How does an antibody grip a surface that is part charge, part grease and part bare backbone? The site here sets arginines and an aspartate among leucines and valines, next to a glycine-rich loop with few side chains to hold. It belongs to the Fe2+ transport system protein FeoA from Actinomycetospora, and our binder is an antibody Fv. The structures and binding effects that follow are all computed, and none should be taken as an experimental result.

Target sequence: MRVPEITDATVRPLDQWPVGTRGVLRAVRAAGPRRRRLAELGFVPGAAVEVVGRGAGGLVVGVNADARVAIDRAGAEELWVAGHD

Starting Fv: VH: QVQLVQSGAEVKKPGSSVKVSCKASGGTSRNYAFSWVRQAPGQGLEWMGRIIYISGITNYAQKFQGRVTITADKSTSTAYMELSSLRSEDTAVYYCARDEKIYTISGSYWVMFVWGQGTAVTVSS VL: DIQMTQSPSSLSASVGDRVTITCRASQSISNFVSWYQQKPGKAPKLLIYALDVLNSGVPSRFSGSGSGTDFTLTITSLQPEDFATYYCQQDYNGIATFGQGTKVEIK

Co-folded model of the target and the binder:
């Protein structure tokens, strides 16, 4: 399956958004079992996300104002988000 | 913002029991738990146990298994810790904390984000 | 229960110093480590969770690192408000344990 092309300048990988950013997940640039696992954690297009905290190896994301999910840098690079203030 | 308010200080005799309350207000997370942590004078922190708020499932530290009972009242957002057969070495400050679950790709674990003010319990004759 | 062995038990340091506190787990616990700060007469305060993620409002001079069984809290450029006792904590399999604490005192 081809990953959708991201052309909106305000849509970036989640790892590029500062702590406190709220936004909407636009695309998941992963395939197969990894995409499925991310979806099980709530990462599907349209999900509301918040960058709750950041560490050297990844970040913690609030999903749909409910679950908090720790993801590594690779995961953060796969999750493309339209940020809201 | 979540706030935890604990019941007041208690003085107890050896052999009796103490029940401390912890009332939560604020917050919107659905997947949380209450932990109880004690600290004897001049000593470190000692985790006693946890109750998962929605399910009522408890986990207890081995040292307190059989003496501690942790409960929650969902209608009042209040957790309770009861410690029985008190001894002088149970003299401590007892803290409640609200845990929130952090999910990972391989599992989940709890983090104590918010703490109550502590309840001093003195066990003496 | 998993034991957390923290060292040193105390240290003396000056403002501006770099302070390193270590914690060793009795078995591998992945990244299930948190760090807490406690000042006299106060409840503990969460500093770091998920190994290296700063809690809200925690200054960037605090950092966490490690893997497997060995974990480190580092304070770069120690400030007057950082004189406190620090605890590591793990929560593998739903049973939490704390290290015994490290008291950081002014030299």
């Amino acid at each position: 399956m081809r990953v959708p092309e991201i052309t909106d300048a305000t849509v970036r990988p989640l790892d590029q958004w500062p702590v406190g950013t709220r936004g909407v997940l636009r695309a998941v640039r992963a395939a197969g079992p990894r995409r499925r696992r991310l979806a099980e954690l709530g990462f599907v297009p349209g999900a509301a996300v918040e960058v709750v905290g950041r560490g050297a190896g990844g970040l913690v994301v609030g999903v749909n104002a409910d679950a908090r999910v720790a993801i590594d840098r690779a995961g953060a690079e796969e999750l493309w988000v339209a940020g809201h203030d | 913002q979540v706030q935890l308010v604990q019941s007041g200080a208690e003085v107890k005799k050896p052999g009796s029991s103490v029940k401390v309350s912890c009332k939560a207000s604020g917050g919107t997370s659905r997947n949380y738990a209450f932990s109880w942590v004690r600290q004897a004078p001049g000593q470190g922190l000692e985790w006693m146990g946890r109750i998962i708020y929605i399910s009522g499932i408890t986990n207890y530290a081995q040292k307190f298994q059989g003496r501690v009972t942790i409960t929650a009242d969902k209608s009042t957002s209040t957790a309770y810790m009861e410690l029985s057969s008190l001894r002088s070495e149970d003299t401590a400050v007892y803290y409640c904390a609200r845990d929130e679950k952090i999910y990972t790709i391989s599992g989940s674990y709890w983090v104590m984000f918010v703490w109550g003010q502590g309840t001093a319990v003195t066990v003496s004759s | 229960d998993i034991q957390m062995t923290q060292s040193p038990s105390s240290l003396s340091a000056s403002v501006g110093d770099r302070v390193t506190i270590t914690c060793r787990a009795s078995q591998s616990i992945s990244n299930f480590v948190s760090w807490y700060q406690q000042k006299p007469g106060k409840a503990p305060k969460l500093l770091i969770y998920a190994l290296d993620v700063l809690n809200s409002g925690v200054p960037s001079r605090f950092s966490g690192s490690g893997s497997g069984t060995d974990f480190t809290l580092t304070i770069t450029s120690l400030q007057p408000e950082d004189f406190a006792t620090y605890y590591c904590q793990q929560d593998y399999n739903g049973i939490a344990t704390f290290g015994q604490g490290t008291k950081v005192e002014i030299k």

H: marks the heavy chain, L: the light chain, and residues without a prefix are the target's. Numbering runs sequentially along each chain.

At the start, CDR-H3 lies along a target strand. H:Tyr103 pairs its backbone with Arg68 and Ala70, while H:Glu100, H:Ile102 and H:Phe113 surround the Arg68 side chain. The backbones of H:Thr104 and H:Ile105 hydrogen-bond to Arg37 in a helix. CDR-L2 and the framework residue L:Tyr49 cover the stretch from Gly53 to Val60. This Fv is the current lead until a design improves on it.

## Design 1: Shorter side chains at Arg68

We begin with H:E100D/H:I102V, and predicted binding is reduced. Each CDR-H3 side chain loses a carbon. H:Asp100 keeps the salt bridge to Arg68 and also packs against it, while H:Val102 leans on that arginine as isoleucine did. The contacts offer no clear explanation for the drop.

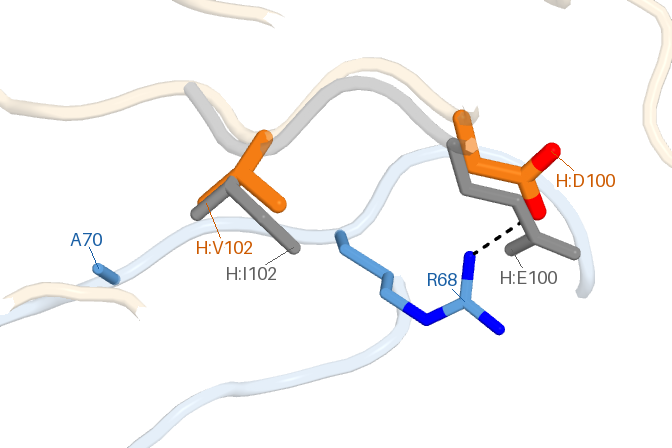
H:E100D/H:I102V near Arg68 and Ala70, with old side chains gray, new ones orange and target residues blue. Here and below, any dashes link polar atoms that lie close in one sampled model; the description keeps to bonds found in a majority of the models.

## Design 2: Rings in CDR-H3

With H:I102V/H:Y103H/H:T104Y, predicted binding is greatly reduced. H:Val102 still meets Arg68. Where tyrosine covered Ala67 and Val69, the smaller H:His103 keeps only Val69, although the backbone pairing survives. H:Tyr104 rests on Ala70 but gives up the hydrogen bond to Arg37. Either loss could matter.

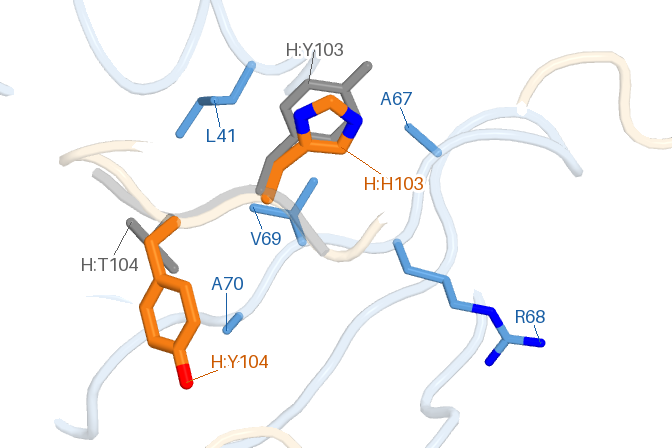
H:Y103H/H:T104Y beside Ala67, Arg68, Val69 and Ala70.

## Design 3: Redistributing bulk

H:T104Y/H:I105G/L:L54W sharply reduces predicted binding. Again H:Tyr104 trades its Arg37 bond for contact with Ala70. H:Gly105 retains its own bond to Arg37, which needs no side chain. In CDR-L2, L:Trp54 packs against Arg54 and Gly55 and pairs backbones with Arg54, where leucine only grazed the surface. Added contact clearly does not guarantee a better prediction.

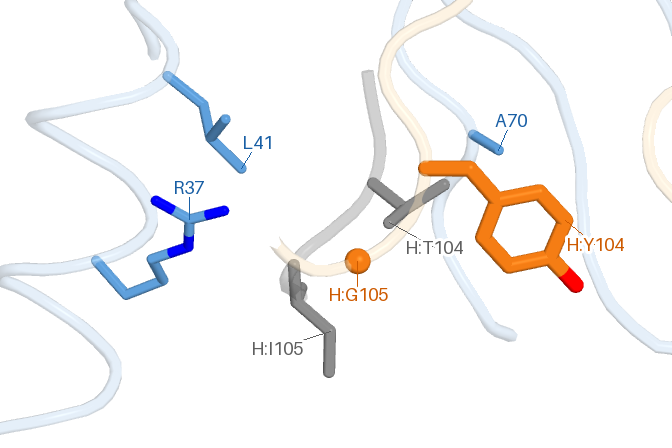
H:T104Y/H:I105G with Arg37, Leu41 and Ala70.

## Design 4: A lysine facing Val60

Next is H:S29G/H:F113Y/L:Y49K, for which predicted binding is reduced. Position H:29 in CDR-H1 loses its faint touch on Asp66, and H:Tyr113 drops the Arg68 contact that phenylalanine made, though H:Glu100 now packs there. L:Lys49 still reaches Val60, but a flexible, charged chain may be a poorer cover for valine than a ring.

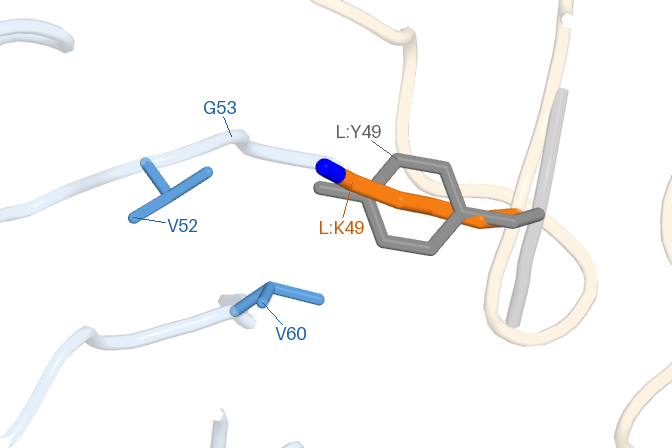
L:Y49K near Val52, Gly53 and Val60.

## Design 5: Removing a hydroxyl

The pair H:S29K/L:Y49F also reduces predicted binding. Despite its positive charge, H:Lys29 makes no lasting contact with Asp66, which serine had brushed. L:Phe49 preserves the packing on Val60. Elsewhere, H:Thr104 loses its bond to Arg37, so the cost may lie away from the edited residues.

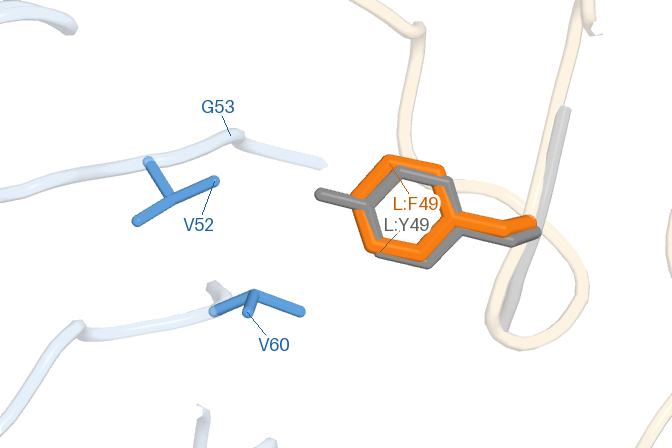
L:Y49F alongside Val52, Gly53 and Val60.

## Design 6: Amides for tyrosines

For H:Y103Q/L:Y49N, predicted binding is reduced by a large margin. H:Gln103 keeps the backbone pairing without covering Ala67 or Val69, and L:Asn49 scarcely reaches Val60. H:Glu100 gains packing on Arg68, but the Arg37 bonds disappear, as does L:Asp52's packing on Gly55. Polar amides are poor substitutes for rings on nonpolar surfaces, and the interface seems to loosen broadly.

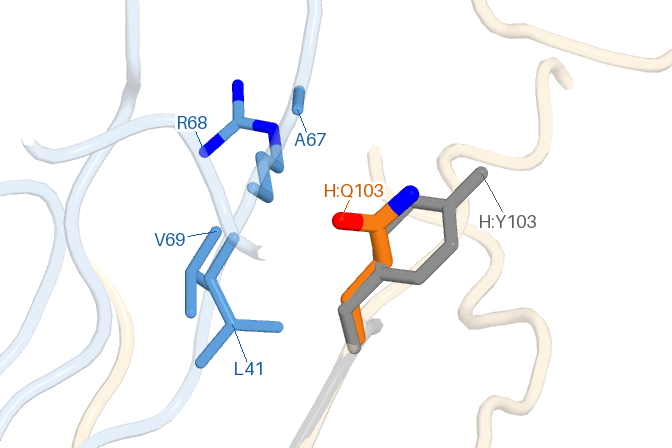
H:Y103Q with Leu41, Ala67, Arg68 and Val69.

## Design 7: Nonpolar replacements

H:S29M/H:Y103L/L:V53W leaves predicted binding greatly reduced. The model cannot place this Fv reliably, so we have no new contacts to read. The edits remove the ring over Ala67 and Val69 and put tryptophan where valine sat against Gly53, Arg54 and Val60. Crowding is plausible, but remains a guess.

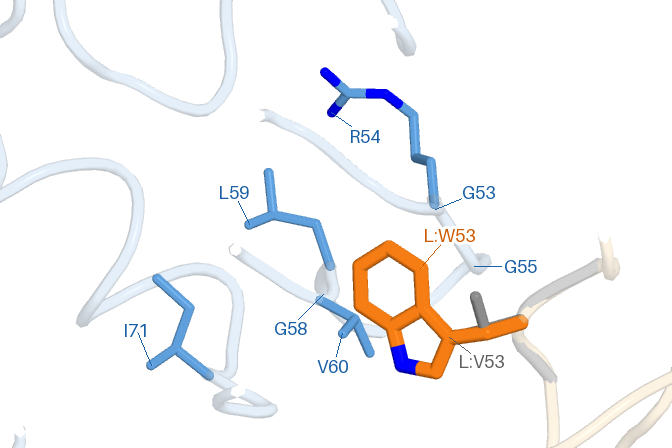
L:V53W, laid onto the earlier design's pose, near Gly53, Arg54 and Val60.

## Design 8: Adding positive charge

Under H:S29R/H:Y103K/H:T104I, predicted binding is strongly reduced. H:Arg29 merely skims Ala65 and Asp66. H:Lys103 keeps the backbone pairing and the contacts with Ala67 and Val69, though it brings a positive charge close to Arg68. H:Ile104 loses the Arg37 bond and only brushes Leu41 and Ala70. Both the charge and the missing bond are suspects.

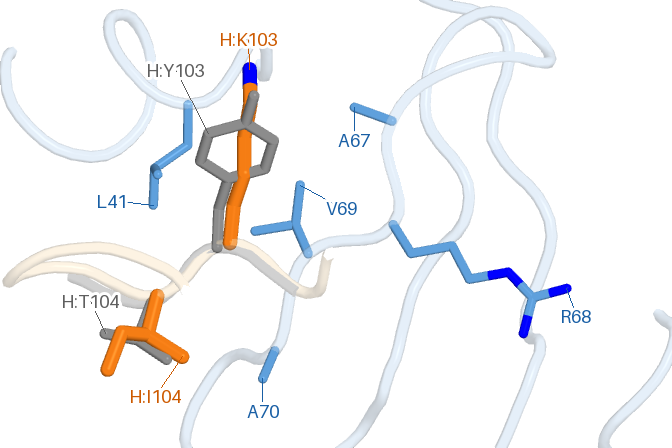
H:Y103K/H:T104I among Leu41, Ala67, Arg68, Val69 and Ala70.

## Design 9: Rings in CDR-L2

Now take L:V53Y/L:L54H: predicted binding is greatly reduced. L:Tyr53 leaves Gly53 and Arg54, spreads over Gly55, Gly58, Leu59, Val60 and Ala70, and hydrogen-bonds to the Ile71 backbone. L:His54 pairs backbones with Arg54, while L:Asp52 loses its packing on Gly55. The large ring may unsettle the loop, but these plentiful contacts hardly explain so steep a fall.

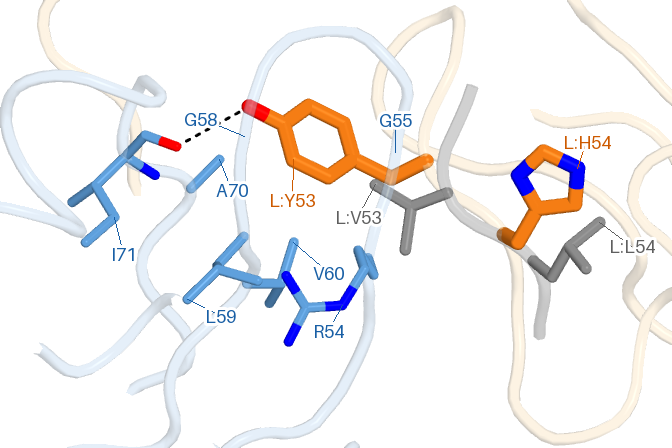
L:V53Y/L:L54H near Arg54, Gly55, Val60 and Ile71.

## Design 10: Tryptophan and valine

H:Y103W/H:T104V brings a large reduction in predicted binding. H:Trp103 holds the backbone pairing and Val69 but misses Ala67. H:Val104, shaped like threonine without the hydroxyl, keeps the Arg37 bond. Preserving the hydrogen bonds is thus not enough, and tyrosine's shape or threonine's polarity may count too.

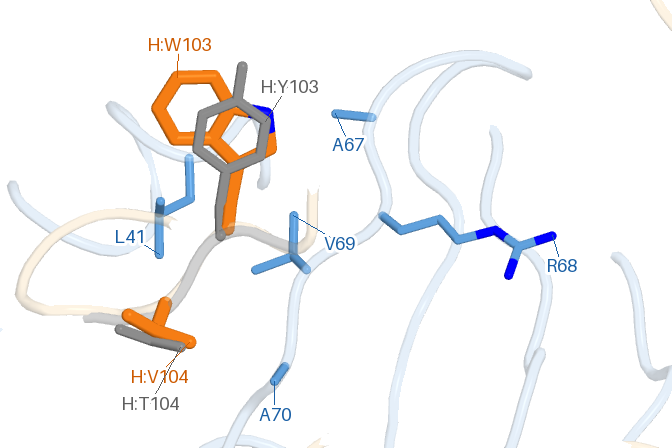
H:Y103W/H:T104V next to Ala67, Arg68, Val69 and Ala70.

## Design 11: An indole at the helix

With H:K101H/H:I105W, predicted binding is again much reduced. Position H:101 stays at the fringe of Arg68, and H:Glu100 gains packing there. H:Trp105 spreads across Arg34, Arg37, Leu38 and Leu41, but isoleucine's backbone bond to Arg37 is gone. Perhaps the rigid ring fits only by displacing the loop.

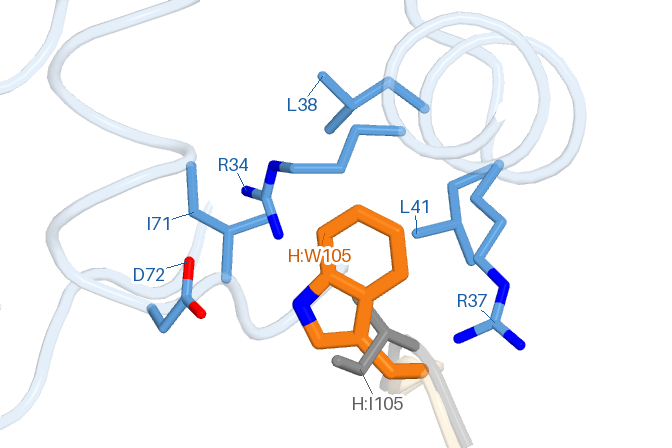
H:I105W against Arg34, Arg37, Leu38 and Leu41.

## Design 12: Branched side chains

Here we have H:R30K/H:Y103I/H:T104V, and predicted binding is heavily reduced. No trustworthy pose emerges. H:Arg30 had only a marginal contact with Asp66, so suspicion falls more on CDR-H3, where the ring covering Ala67 and Val69 is removed. The edits cannot be separated, however.

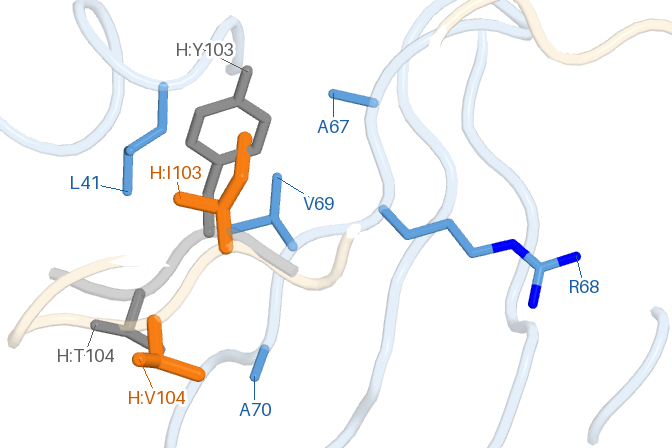
H:Y103I/H:T104V with Leu41, Ala67, Arg68, Val69 and Ala70.

## Design 13: CDR-H1 and the framework

H:R30H/L:Y49F reduces predicted binding severely. H:His30 grazes Asp66 just as arginine did, and L:Phe49 still lies on Val60. Losing a positive charge near an aspartate might hurt, as might losing the hydroxyl, but the contacts leave this result unexplained.

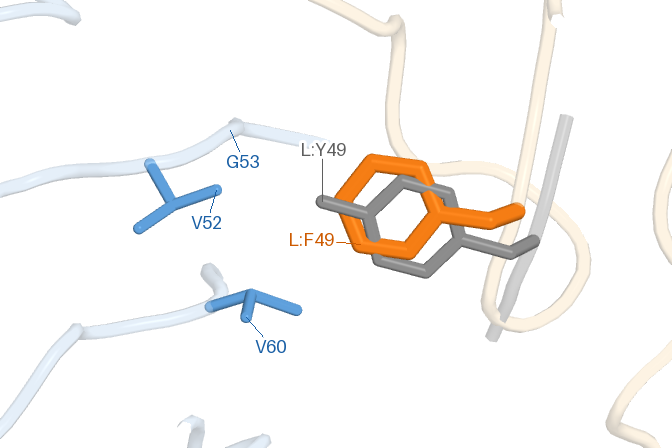
L:Y49F shown with Val52, Gly53 and Val60.

## Design 14: Proline and threonine

The combination H:I102P/L:A50T gives greatly reduced predicted binding, and the model settles on no dependable pose. Proline replaces an isoleucine that packed on Arg68 and restricts the backbone right beside the pairing at H:103. Threonine adds bulk where alanine just reached Val60. Either could disturb docking.

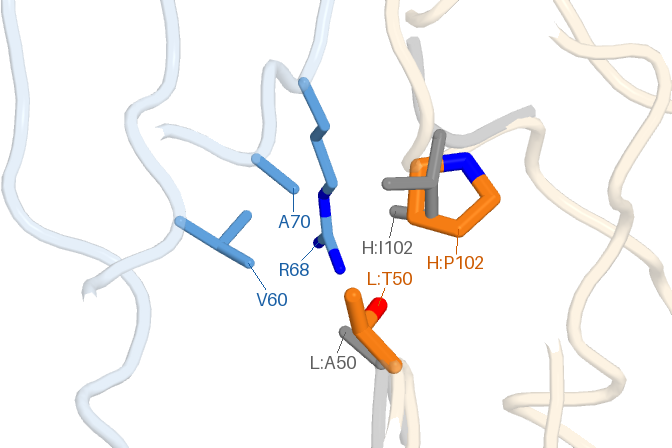
H:I102P/L:A50T, laid onto the earlier design's pose, with Val60, Arg68 and Ala70.

## Design 15: The helix and the glycine-rich loop

With H:I105M/L:D52T/L:V53I, predicted binding is improved. H:Met105 packs against Arg34, Arg37 and Leu38 while keeping the backbone bond to Arg37, a combination neither glycine nor tryptophan managed. Its flexible, unbranched chain probably adapts to the helix. H:Tyr103 also gains contact with Leu41.

L:Ile53 retains valine's contacts and extends to Leu59. L:Thr52 rests on Gly57, giving up aspartate's packing on Gly55 and its bonds to the Ala56 and Gly57 backbone. No edit can claim the gain alone, and all three carry forward in the current lead.

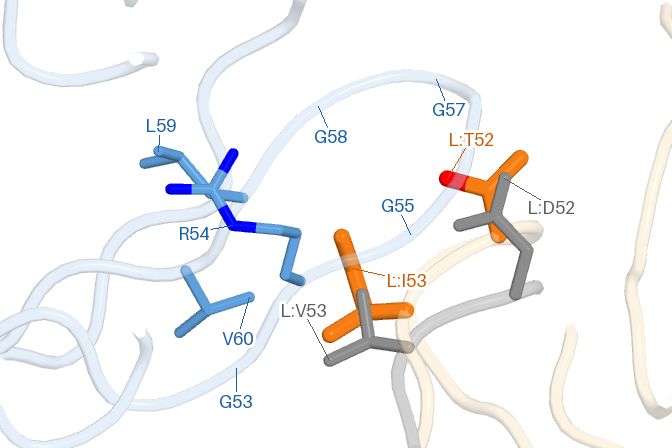
L:D52T/L:V53I along Gly53, Arg54, Gly57, Leu59 and Val60.

## Design 16: An amide at Arg68

Adding H:E100Q/H:G107S to the current lead improves predicted binding. H:Gln100 exchanges the salt bridge for packing on Arg68, and H:Ser107 remains, like glycine, at the edge of Arg37. Elsewhere, H:Arg30 forms a salt bridge with Asp66, H:Asn31 hydrogen-bonds to it, and L:Thr52 packs on Gly55. Removing a negative charge may ease the approach to Asp66, though the serine could contribute as well. Both edits are kept.

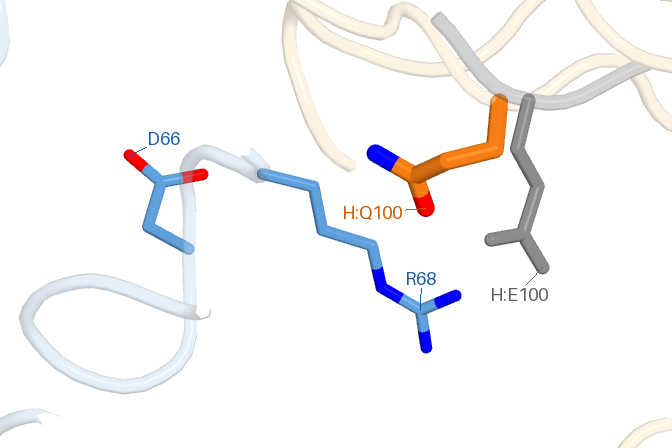
H:E100Q beside Asp66 and Arg68.

## What the predictions favor

Design 16 is the best overall. It carries H:E100Q/H:I105M/H:G107S/L:D52T/L:V53I, has a confidently modelled interface, and shows greatly improved predicted binding over the start.

Final Fv: VH: QVQLVQSGAEVKKPGSSVKVSCKASGGTSRNYAFSWVRQAPGQGLEWMGRIIYISGITNYAQKFQGRVTITADKSTSTAYMELSSLRSEDTAVYYCARDQKIYTMSSSYWVMFVWGQGTAVTVSS VL: DIQMTQSPSSLSASVGDRVTITCRASQSISNFVSWYQQKPGKAPKLLIYALTILNSGVPSRFSGSGSGTDFTLTITSLQPEDFATYYCQQDYNGIATFGQGTKVEIK

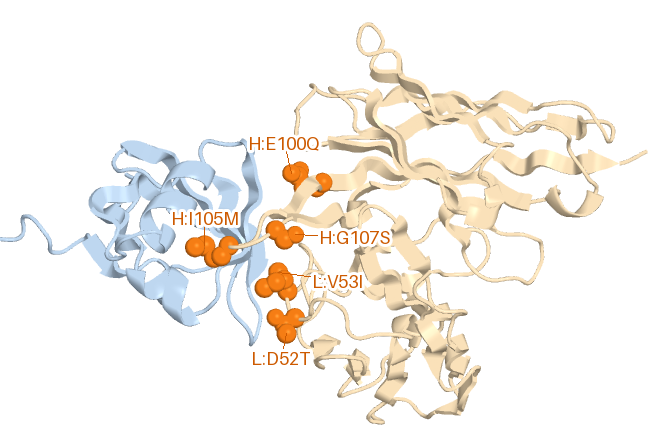
The whole final complex, with the target pale blue, the binder pale orange and side chains that differ from the start as orange spheres.

So what does this target want? Since every design combines edits, each preference is an inference. The predictions favor keeping H:Tyr103, its backbone paired with Arg68 and Ala70 and its ring over Leu41, Ala67 and Val69. They favor H:Thr104 and a flexible nonpolar side chain at H:105, both with backbones bonded to Arg37. Arg68 is well served by packing from H:Ile102 and a neutral H:Gln100, while H:Arg30 and H:Asn31 supply charged and polar partners for Asp66.

On the light chain, they favor L:Tyr49 over Val60 and a modest branched hydrophobe at L:53. The small, polar L:Thr52 lies on Gly55 and, in the final model, hydrogen-bonds to the Gly57 backbone. L:Leu54 pairs backbones with Arg54 without needing a ring.

The predictions disfavor replacing either tyrosine, putting proline at H:102, or introducing large rings at H:104, H:105, L:53 or L:54, even when those rings touch more of the target.